# Changing a nanobody against the aoiG carrier domain

The nanobody in this study covers a patch of helices and loops on the carrier domain of aoiG, a non-reducing polyketide synthase from Aspergillus oryzae. The patch mixes charged side chains, mostly acidic, with greasy leucine and methionine and with glycines that leave the backbone accessible.

Target sequence: PHVEDAWQQVLEMIARELGVDPGQLTEDVNFTDMGVDSLMSLTIIGNFREFLSLDVPWSLFEDCPSVQSLRIYLNMSS

Starting nanobody, a VHH of 114 residues: QVQLVESGGGLVQAEGSLRLSCLVSGDISSVFYMGWYRQAPGKQREFVARIYSDGTTGYADSVRGRFTISKDNSKKTLYLQMGSLQPEDTAVYYCRLRGLDIYWGQGTQVTVSS

Structure prediction before any mutation:
């Protein structure tokens, strides 16, 4: 699978849970500014694990507070 | 099926208050969280406040300290108490419910005049 396709799936899953358009998740966006709190982050990570088979730590959004940092993390982890 | 009906919107002067209600009909046994969003003309819909089934709340920075989200499970109603309203709070306010699926209400207009 292409990296771009996987990244788009990640963005779409985050956006769906947050109630925003995927286009609002630009590289410079911090997730807390979009409504990600600790419980929401666990929900999103659970979705990543269940539906995208991403083996990411439960601390993901603490370690990757911005869209850009998440993209870099996932690229380095693949 | 779950349906959400917002009410309580209207015209209010700056520094005024309003209380929005969202009546939930249908099966709510699997609700994980509910929340309020708003959309001003020409802008993207934005998060306002969320309340989880355990009572934990979260707020957008722009409303923290001025708005309070709450629920009454016996009445199947979600509330948003809005205080210290400013013209920038003018928007259509939407109720959102995340259960097994995601549901949106039709919205209620809040207009804050200067």
């Amino acid at each position: 699978p292409h990296v771009e396709d996987a990244w788009q799936q990640v963005l779409e899953m985050i956006a769906r849970e947050l109630g925003v358009d995927p286009g609002q998740l630009t590289e410079d966006v911090n997730f807390t500014d979009m409504g990600v709190d600790s419980l929401m982050s666990l929900t999103i990570i659970g979705n990543f694990r269940e539906f995208l088979s991403l083996d990411v730590p439960w601390s993901l959004f603490e370690d990757c507070p911005s869209v850009q940092s998440l993209r870099i993390y996932l690229n380095m982890s693949s | 099926q779950v349906q959400l009906v917002e009410s309580g919107g209207g015209l209010v002067q700056a520094e005024g208050s309003l209380r929005l209600s969202c009546l939930v009909s249908g099966d709510i046994s699997s609700v994980f969280y509910m929340g309020w969003y708003r959309q001003a003309p020409g802008k993207q819909r934005e998060f306002v406040a969320r309340i989880y089934s355990d009572g934990t709340t979260g707020y957008a920075d722009s409303v923290r300290g001025r708005f309070t989200i709450s629920k009454d499970n016996s009445k199947k109603t979600l509330y948003l108490q809005m205080g210290s309203l400013q013209p920038e709070d003018t928007a259509v306010y939407y109720c959102r419910l995340r259960g097994l699926d995601i549901y949106w209400g039709q919205g209620t207009q809040v207009t804050v005049s200067s």

Every structure and outcome here is computed; none comes from a measurement. Residues are numbered sequentially along each chain, with no antibody numbering scheme.

On the target, Arg16, Glu17, Leu18, Leu39, Met40 and Thr43 lie in helices, while Gly19, Gly35 and Asp37 lie in loops. The binder meets them with its framework and its three variable loops, CDR1 to CDR3. A script makes each mutant from the template, meaning the best design so far, which at first is the starting nanobody.

Mutant 1. Is F32K/Y52E/D101T a better binder, a worse one, or equivalent? Prediction: a far worse binder. In the template, Phe32 rests against target Thr43, Tyr52 hydrogen-bonds to target Asp37, and Asp101 forms a salt bridge with target Arg16. The mutant has no reliable modelled position on the target. A glutamate beside Asp37 may be repelled, but the three changes cannot be separated.

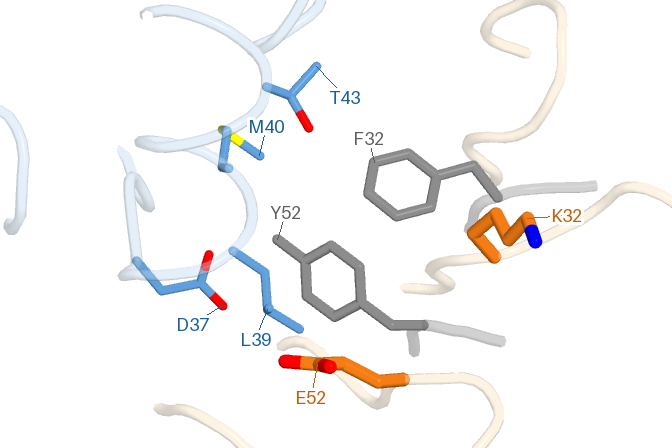
Y52E and F32K near target Asp37, Leu39, Met40 and Thr43, with old side chains in gray, new ones in orange and target residues in blue. Dashes in these pictures mark polar contacts in a single prediction; the text follows the consensus of the predictions, so the two can differ.

Mutant 2. Is predicted binding diminished by L100F? Prediction: no, it is about the same, and the template stays. Neither leucine nor phenylalanine at this CDR3 position keeps a steady contact. Elsewhere, binder Phe32 loses touch with target Thr43, which suggests that this contact matters little.

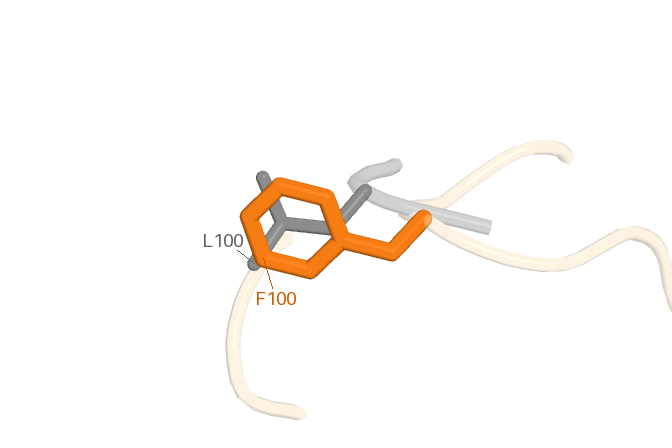
L100F, with no target residue close enough to draw.

Mutant 3. Should I prioritize Y33F when choosing binders to make? Prediction: no, expected binding falls. Binder Tyr33, in CDR1, hydrogen-bonds to the side chain and backbone of target Glu17 and leans on Met40. Phenylalanine keeps the ring but lacks the hydroxyl, and the docking becomes uncertain. Those hydrogen bonds are the likely loss.

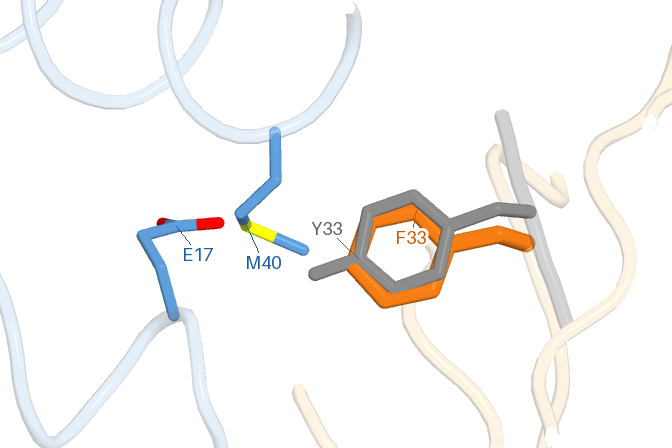
Y33F beside target Glu17 and Met40.

Mutant 4. How does Y52I compare: better, worse, or equivalent? Prediction: a much worse binder. In CDR2, Tyr52 lies against target Asp37 and Leu39 and hydrogen-bonds to Asp37 and the Met40 backbone. Isoleucine offers neither a broad ring nor a side-chain donor, which may be why no convincing complex emerges.

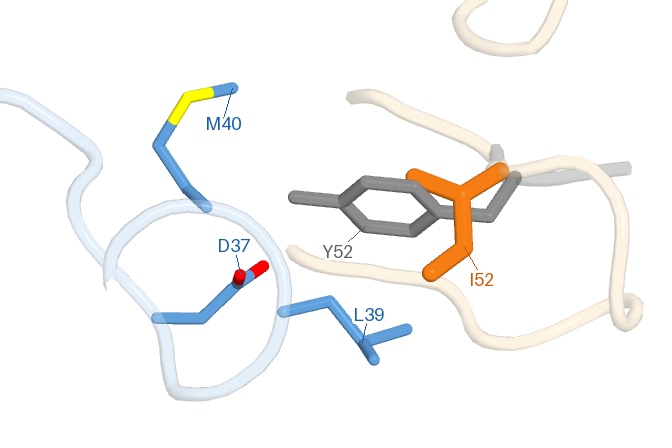
Y52I laid onto the earlier design's pose, with target Asp37, Leu39 and Met40.

Mutant 5. Does Y33S/D54P diminish modelled binding? Prediction: yes, severely. Serine is probably too short to bridge target Glu17 and Met40 as binder Tyr33 does. Binder Asp54 has no steady contact to lose, though proline could distort CDR2. Either change might account for the mutant's uncertain placement.

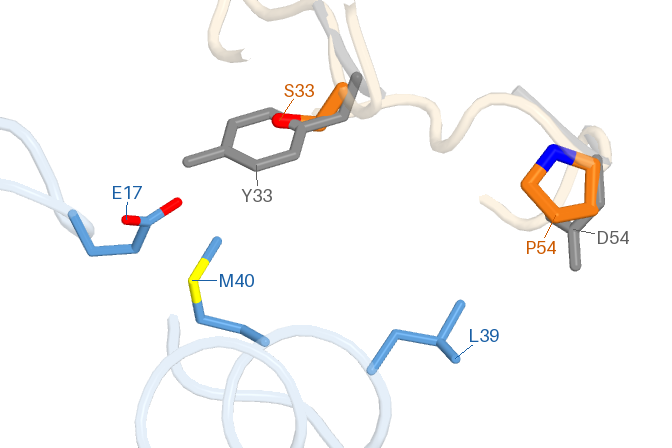
Y33S/D54P overlaid on the earlier pose, with target Glu17, Leu39 and Met40.

Mutant 6. Does Y52W/D54N/G58H deserve priority? Prediction: yes, expected binding rises, and this becomes the template. All three changes are in CDR2. Trp52 keeps a hydrogen bond to target Asp37 and spreads over Asp37, Leu39 and Met40. Where binder Gly58 only grazes Asp37, His58 presses against target Gly35 and Asp37. Binder Asn54 now brushes target Leu39, while binder Phe32 loses its contact with target Thr43. Fuller coverage around the Asp37 loop plausibly explains the gain, though no single change can take the credit.

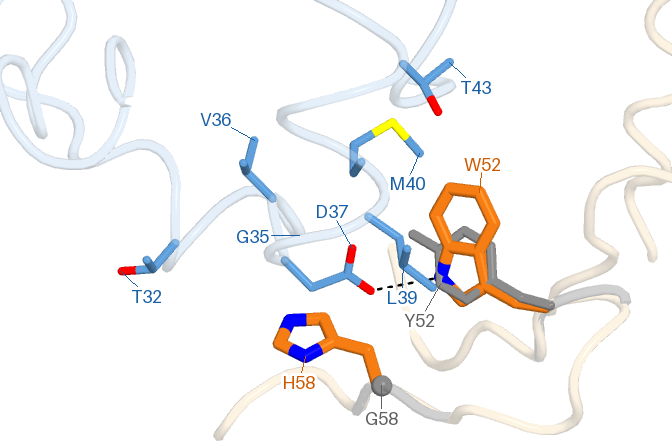
Y52W and G58H with target residues including Gly35, Asp37, Leu39 and Met40.

Mutant 7. Is T56V better, worse, or equivalent? Prediction: a far worse binder. Thr56 in CDR2 sits against target Leu39. Valine is similar in size and would seem to suit a leucine neighbour, yet the mutant cannot be placed with confidence. The contacts do not explain this result.

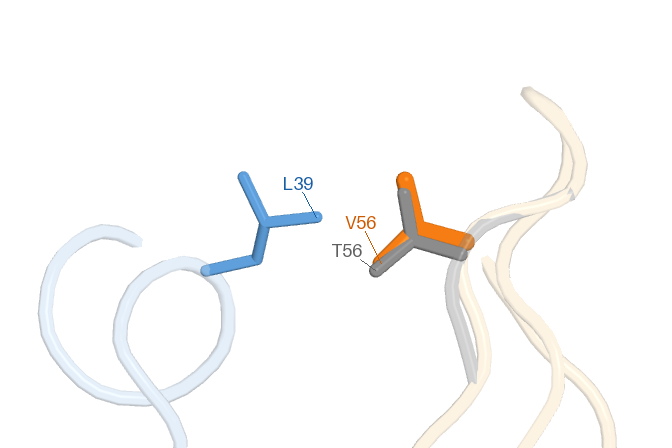
T56V next to target Leu39.

Mutant 8. Is computed binding diminished in Y33F/H58S/I102G? Prediction: yes, greatly. The changes remove the binder hydroxyl that bonds to target Glu17, the ring that covers target Gly35 and Asp37, and the CDR3 side chain that meets target Arg16. No dependable pose remains. Y33F is already unfavorable alone, and the other losses may add to it.

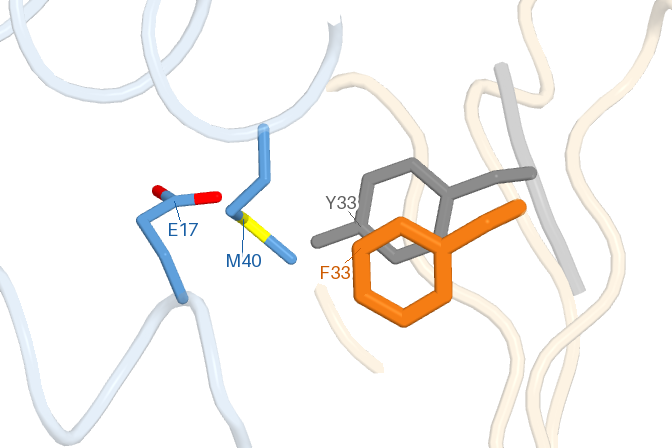
The Y33F change with target Glu17 and Met40.

Mutant 9. Should R50Y/W52F be a priority to make? Prediction: no, expected binding falls steeply. Arg50 in CDR2 forms a salt bridge with target Asp37, hydrogen-bonds to the Gly35 backbone and lies along Met40. Tyrosine removes that charge, while phenylalanine lacks the ring NH of binder Trp52. The docking is unresolved, possibly because Asp37 loses its polar partners.

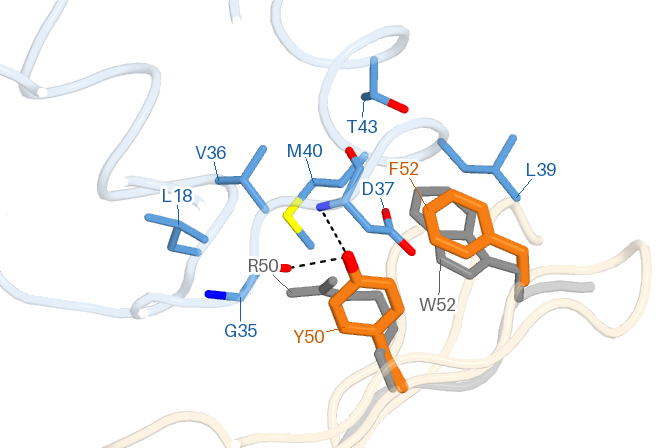
R50Y/W52F with target residues including Gly35, Asp37, Leu39 and Met40.

Mutant 10. Evaluate D101W/I102Y: better, worse, or equivalent? Prediction: a better binder, and the new template. In CDR3, Ile102 contacts target Arg16. Tyr102 keeps that contact and also reaches target Glu17, resting against it and forming a hydrogen bond. Binder Asp101 has already lost its starting salt bridge in the outgoing template, and Trp101 makes no steady contact either. Tyr102 is thus the likelier source of the gain, although it is not tested alone.

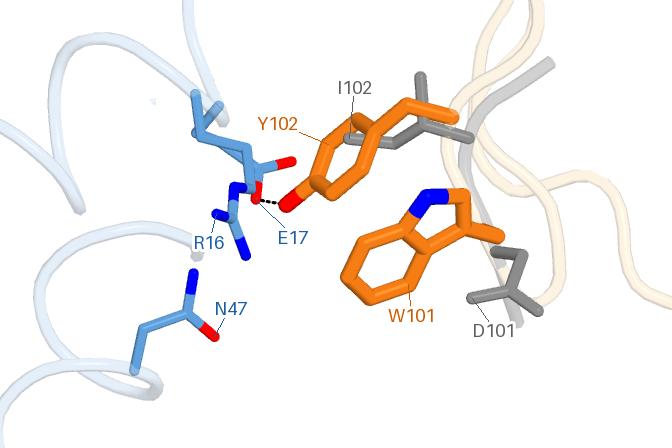
D101W/I102Y with target Arg16, Glu17 and Asn47.

Mutant 11. Does N54D/R96S/Y102K weaken predicted binding? Prediction: yes, by a wide margin. Arg96 in CDR3 hydrogen-bonds to the backbone of target Arg16 and Glu17 and covers Gly19, a reach serine is unlikely to match. Lysine replaces binder Tyr102 with a positive charge near target Arg16, while N54D reverts a residue that only skims target Leu39. With no trustworthy pose, blaming the CDR3 changes remains an inference.

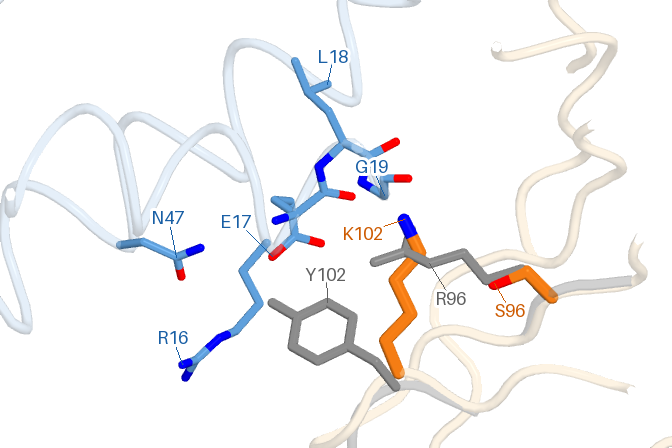
R96S and Y102K laid onto the earlier pose, with target residues including Arg16, Glu17 and Gly19.

Mutant 12. Should I prioritize N54D/H58N/Y102A? Prediction: no, expected binding drops sharply. The binder gives up the His58 ring at target Gly35 and Asp37 and the Tyr102 ring at target Arg16 and Glu17, and regains a negative charge at position 54. Smaller side chains probably leave both sites less well covered, but the model offers no clear arrangement to check.

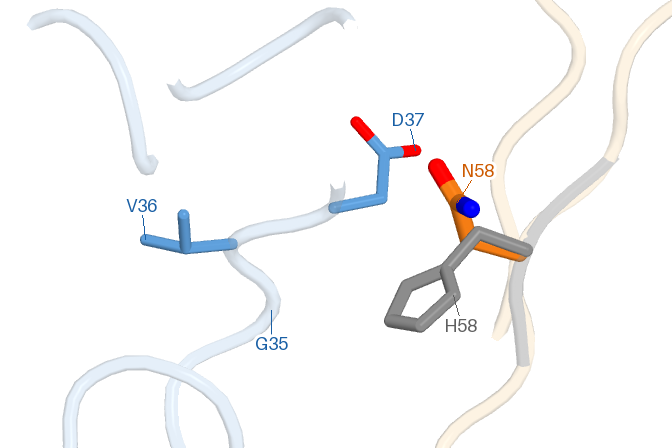
H58N overlaid on the earlier pose, with target Gly35, Val36 and Asp37.

Mutant 13. Is Y33S/W52Y/R98Y better, worse, or equivalent? Prediction: a much worse binder. Target Glu17 stands to lose its hydrogen bonds from binder Tyr33 and its salt bridge with Arg98 in CDR3, and the complex becomes poorly defined. Since W52Y restores a residue that docks in the starting design, the losses around Glu17 are the stronger suspects.

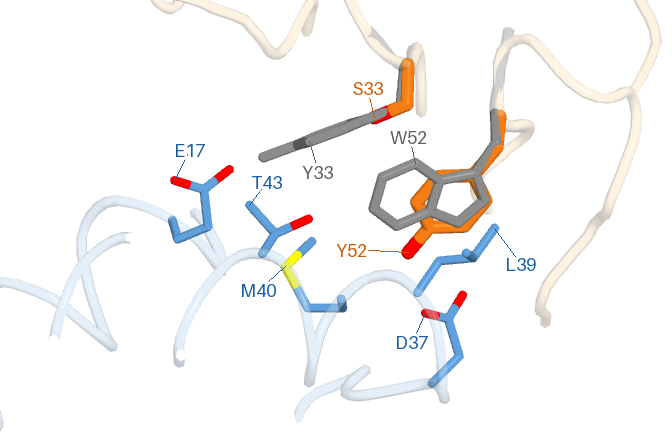
Y33S and W52Y laid onto the earlier pose, with target residues including Glu17, Asp37 and Met40.

Mutant 14. Is modelled binding diminished by F32L? Prediction: no, it is enhanced, and the change joins the template. Phe32 in CDR1 has no steady contact at this stage, and Leu32 only grazes target Thr43. So light a touch hardly explains the gain, though the smaller side chain may fit the loop more comfortably.

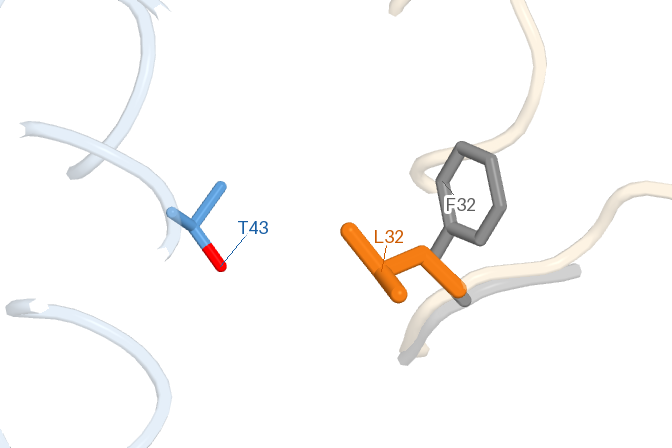
F32L beside target Thr43.

Mutant 15. Does R50Q merit priority? Prediction: no, expected binding falls a long way. Glutamine can donate hydrogen bonds, but it is neutral and shorter than arginine. It cannot reproduce the salt bridge to target Asp37 and may fall short of Gly35 and Met40. This change alone leaves the binder without a credible pose, suggesting that charge, reach or both matter here.

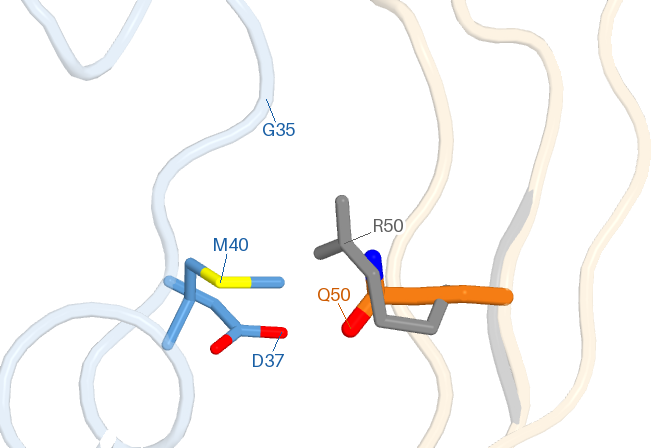
R50Q overlaid on the earlier pose, with target Gly35, Asp37 and Met40.

Mutant 16. Evaluate Y33F/R50G/R96Y: better, worse, or equivalent? Prediction: a far worse binder. The changes remove the hydroxyl directed at target Glu17, the arginine paired with target Asp37, and the arginine holding the target backbone at Arg16 and Glu17. The uncertain docking fits the single changes at binder positions 33 and 50, so it says little about R96Y itself.

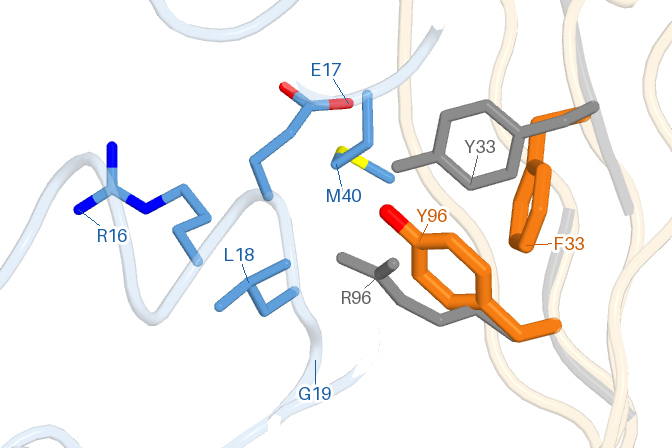
Y33F and R96Y laid onto the earlier pose, with target Arg16 through Gly19 and Met40.

Mutant 17. Does W101D/Y102A diminish predicted binding? Prediction: yes, heavily. Binder Trp101 has no steady contact, whereas Tyr102 engages target Arg16 and Glu17 in a way alanine cannot. The mutant finds no secure placement. Earlier templates dock with Asp101, so trimming position 102 is the more probable cause.

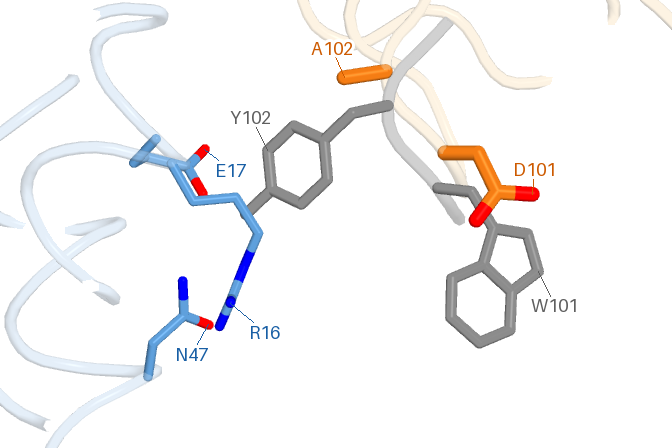
W101D/Y102A with target Arg16, Glu17 and Asn47.

The best design overall is mutant 14, which carries F32L/Y52W/D54N/G58H/D101W/I102Y and is predicted to bind far better than the starting nanobody.

Final sequence: QVQLVESGGGLVQAEGSLRLSCLVSGDISSVLYMGWYRQAPGKQREFVARIWSNGTTHYADSVRGRFTISKDNSKKTLYLQMGSLQPEDTAVYYCRLRGLWYYWGQGTQVTVSS

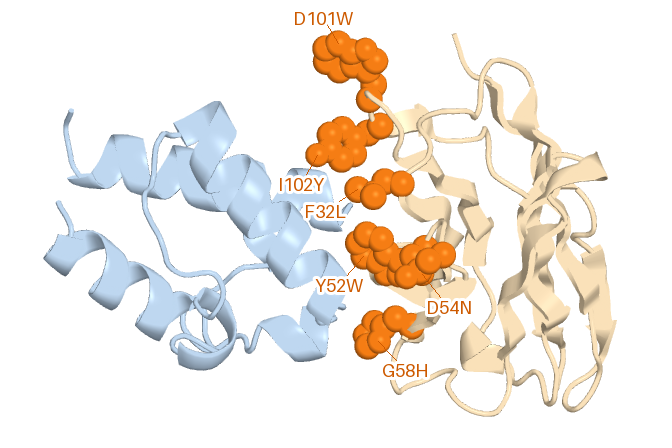
The final complex, with the target in pale blue, the binder in pale orange and side chains that differ from the start as orange spheres.

What does this target want? The predictions favor surrounding its Glu17 and Asp37 with arginines and with aromatic rings that can donate hydrogen bonds. Around Glu17, that means binder Tyr33, Arg98 and Tyr102, with Arg96 holding the nearby target backbone. Around Asp37, it means binder Arg50, Trp52 and His58. Single changes support the importance of positions 33, 50 and 52, while evidence for the others comes from contacts and combined changes.

At the edges, the predictions favor leucine over phenylalanine at binder position 32 and threonine over valine at 56, for unclear reasons. Framework residues such as Tyr37, Phe47 and Trp104 cover the target's glycines but are never varied. The changes to avoid, by these predictions, are those that strip a donor from an interface ring, replace a contacting arginine, or shrink the side chains covering the two acidic sites.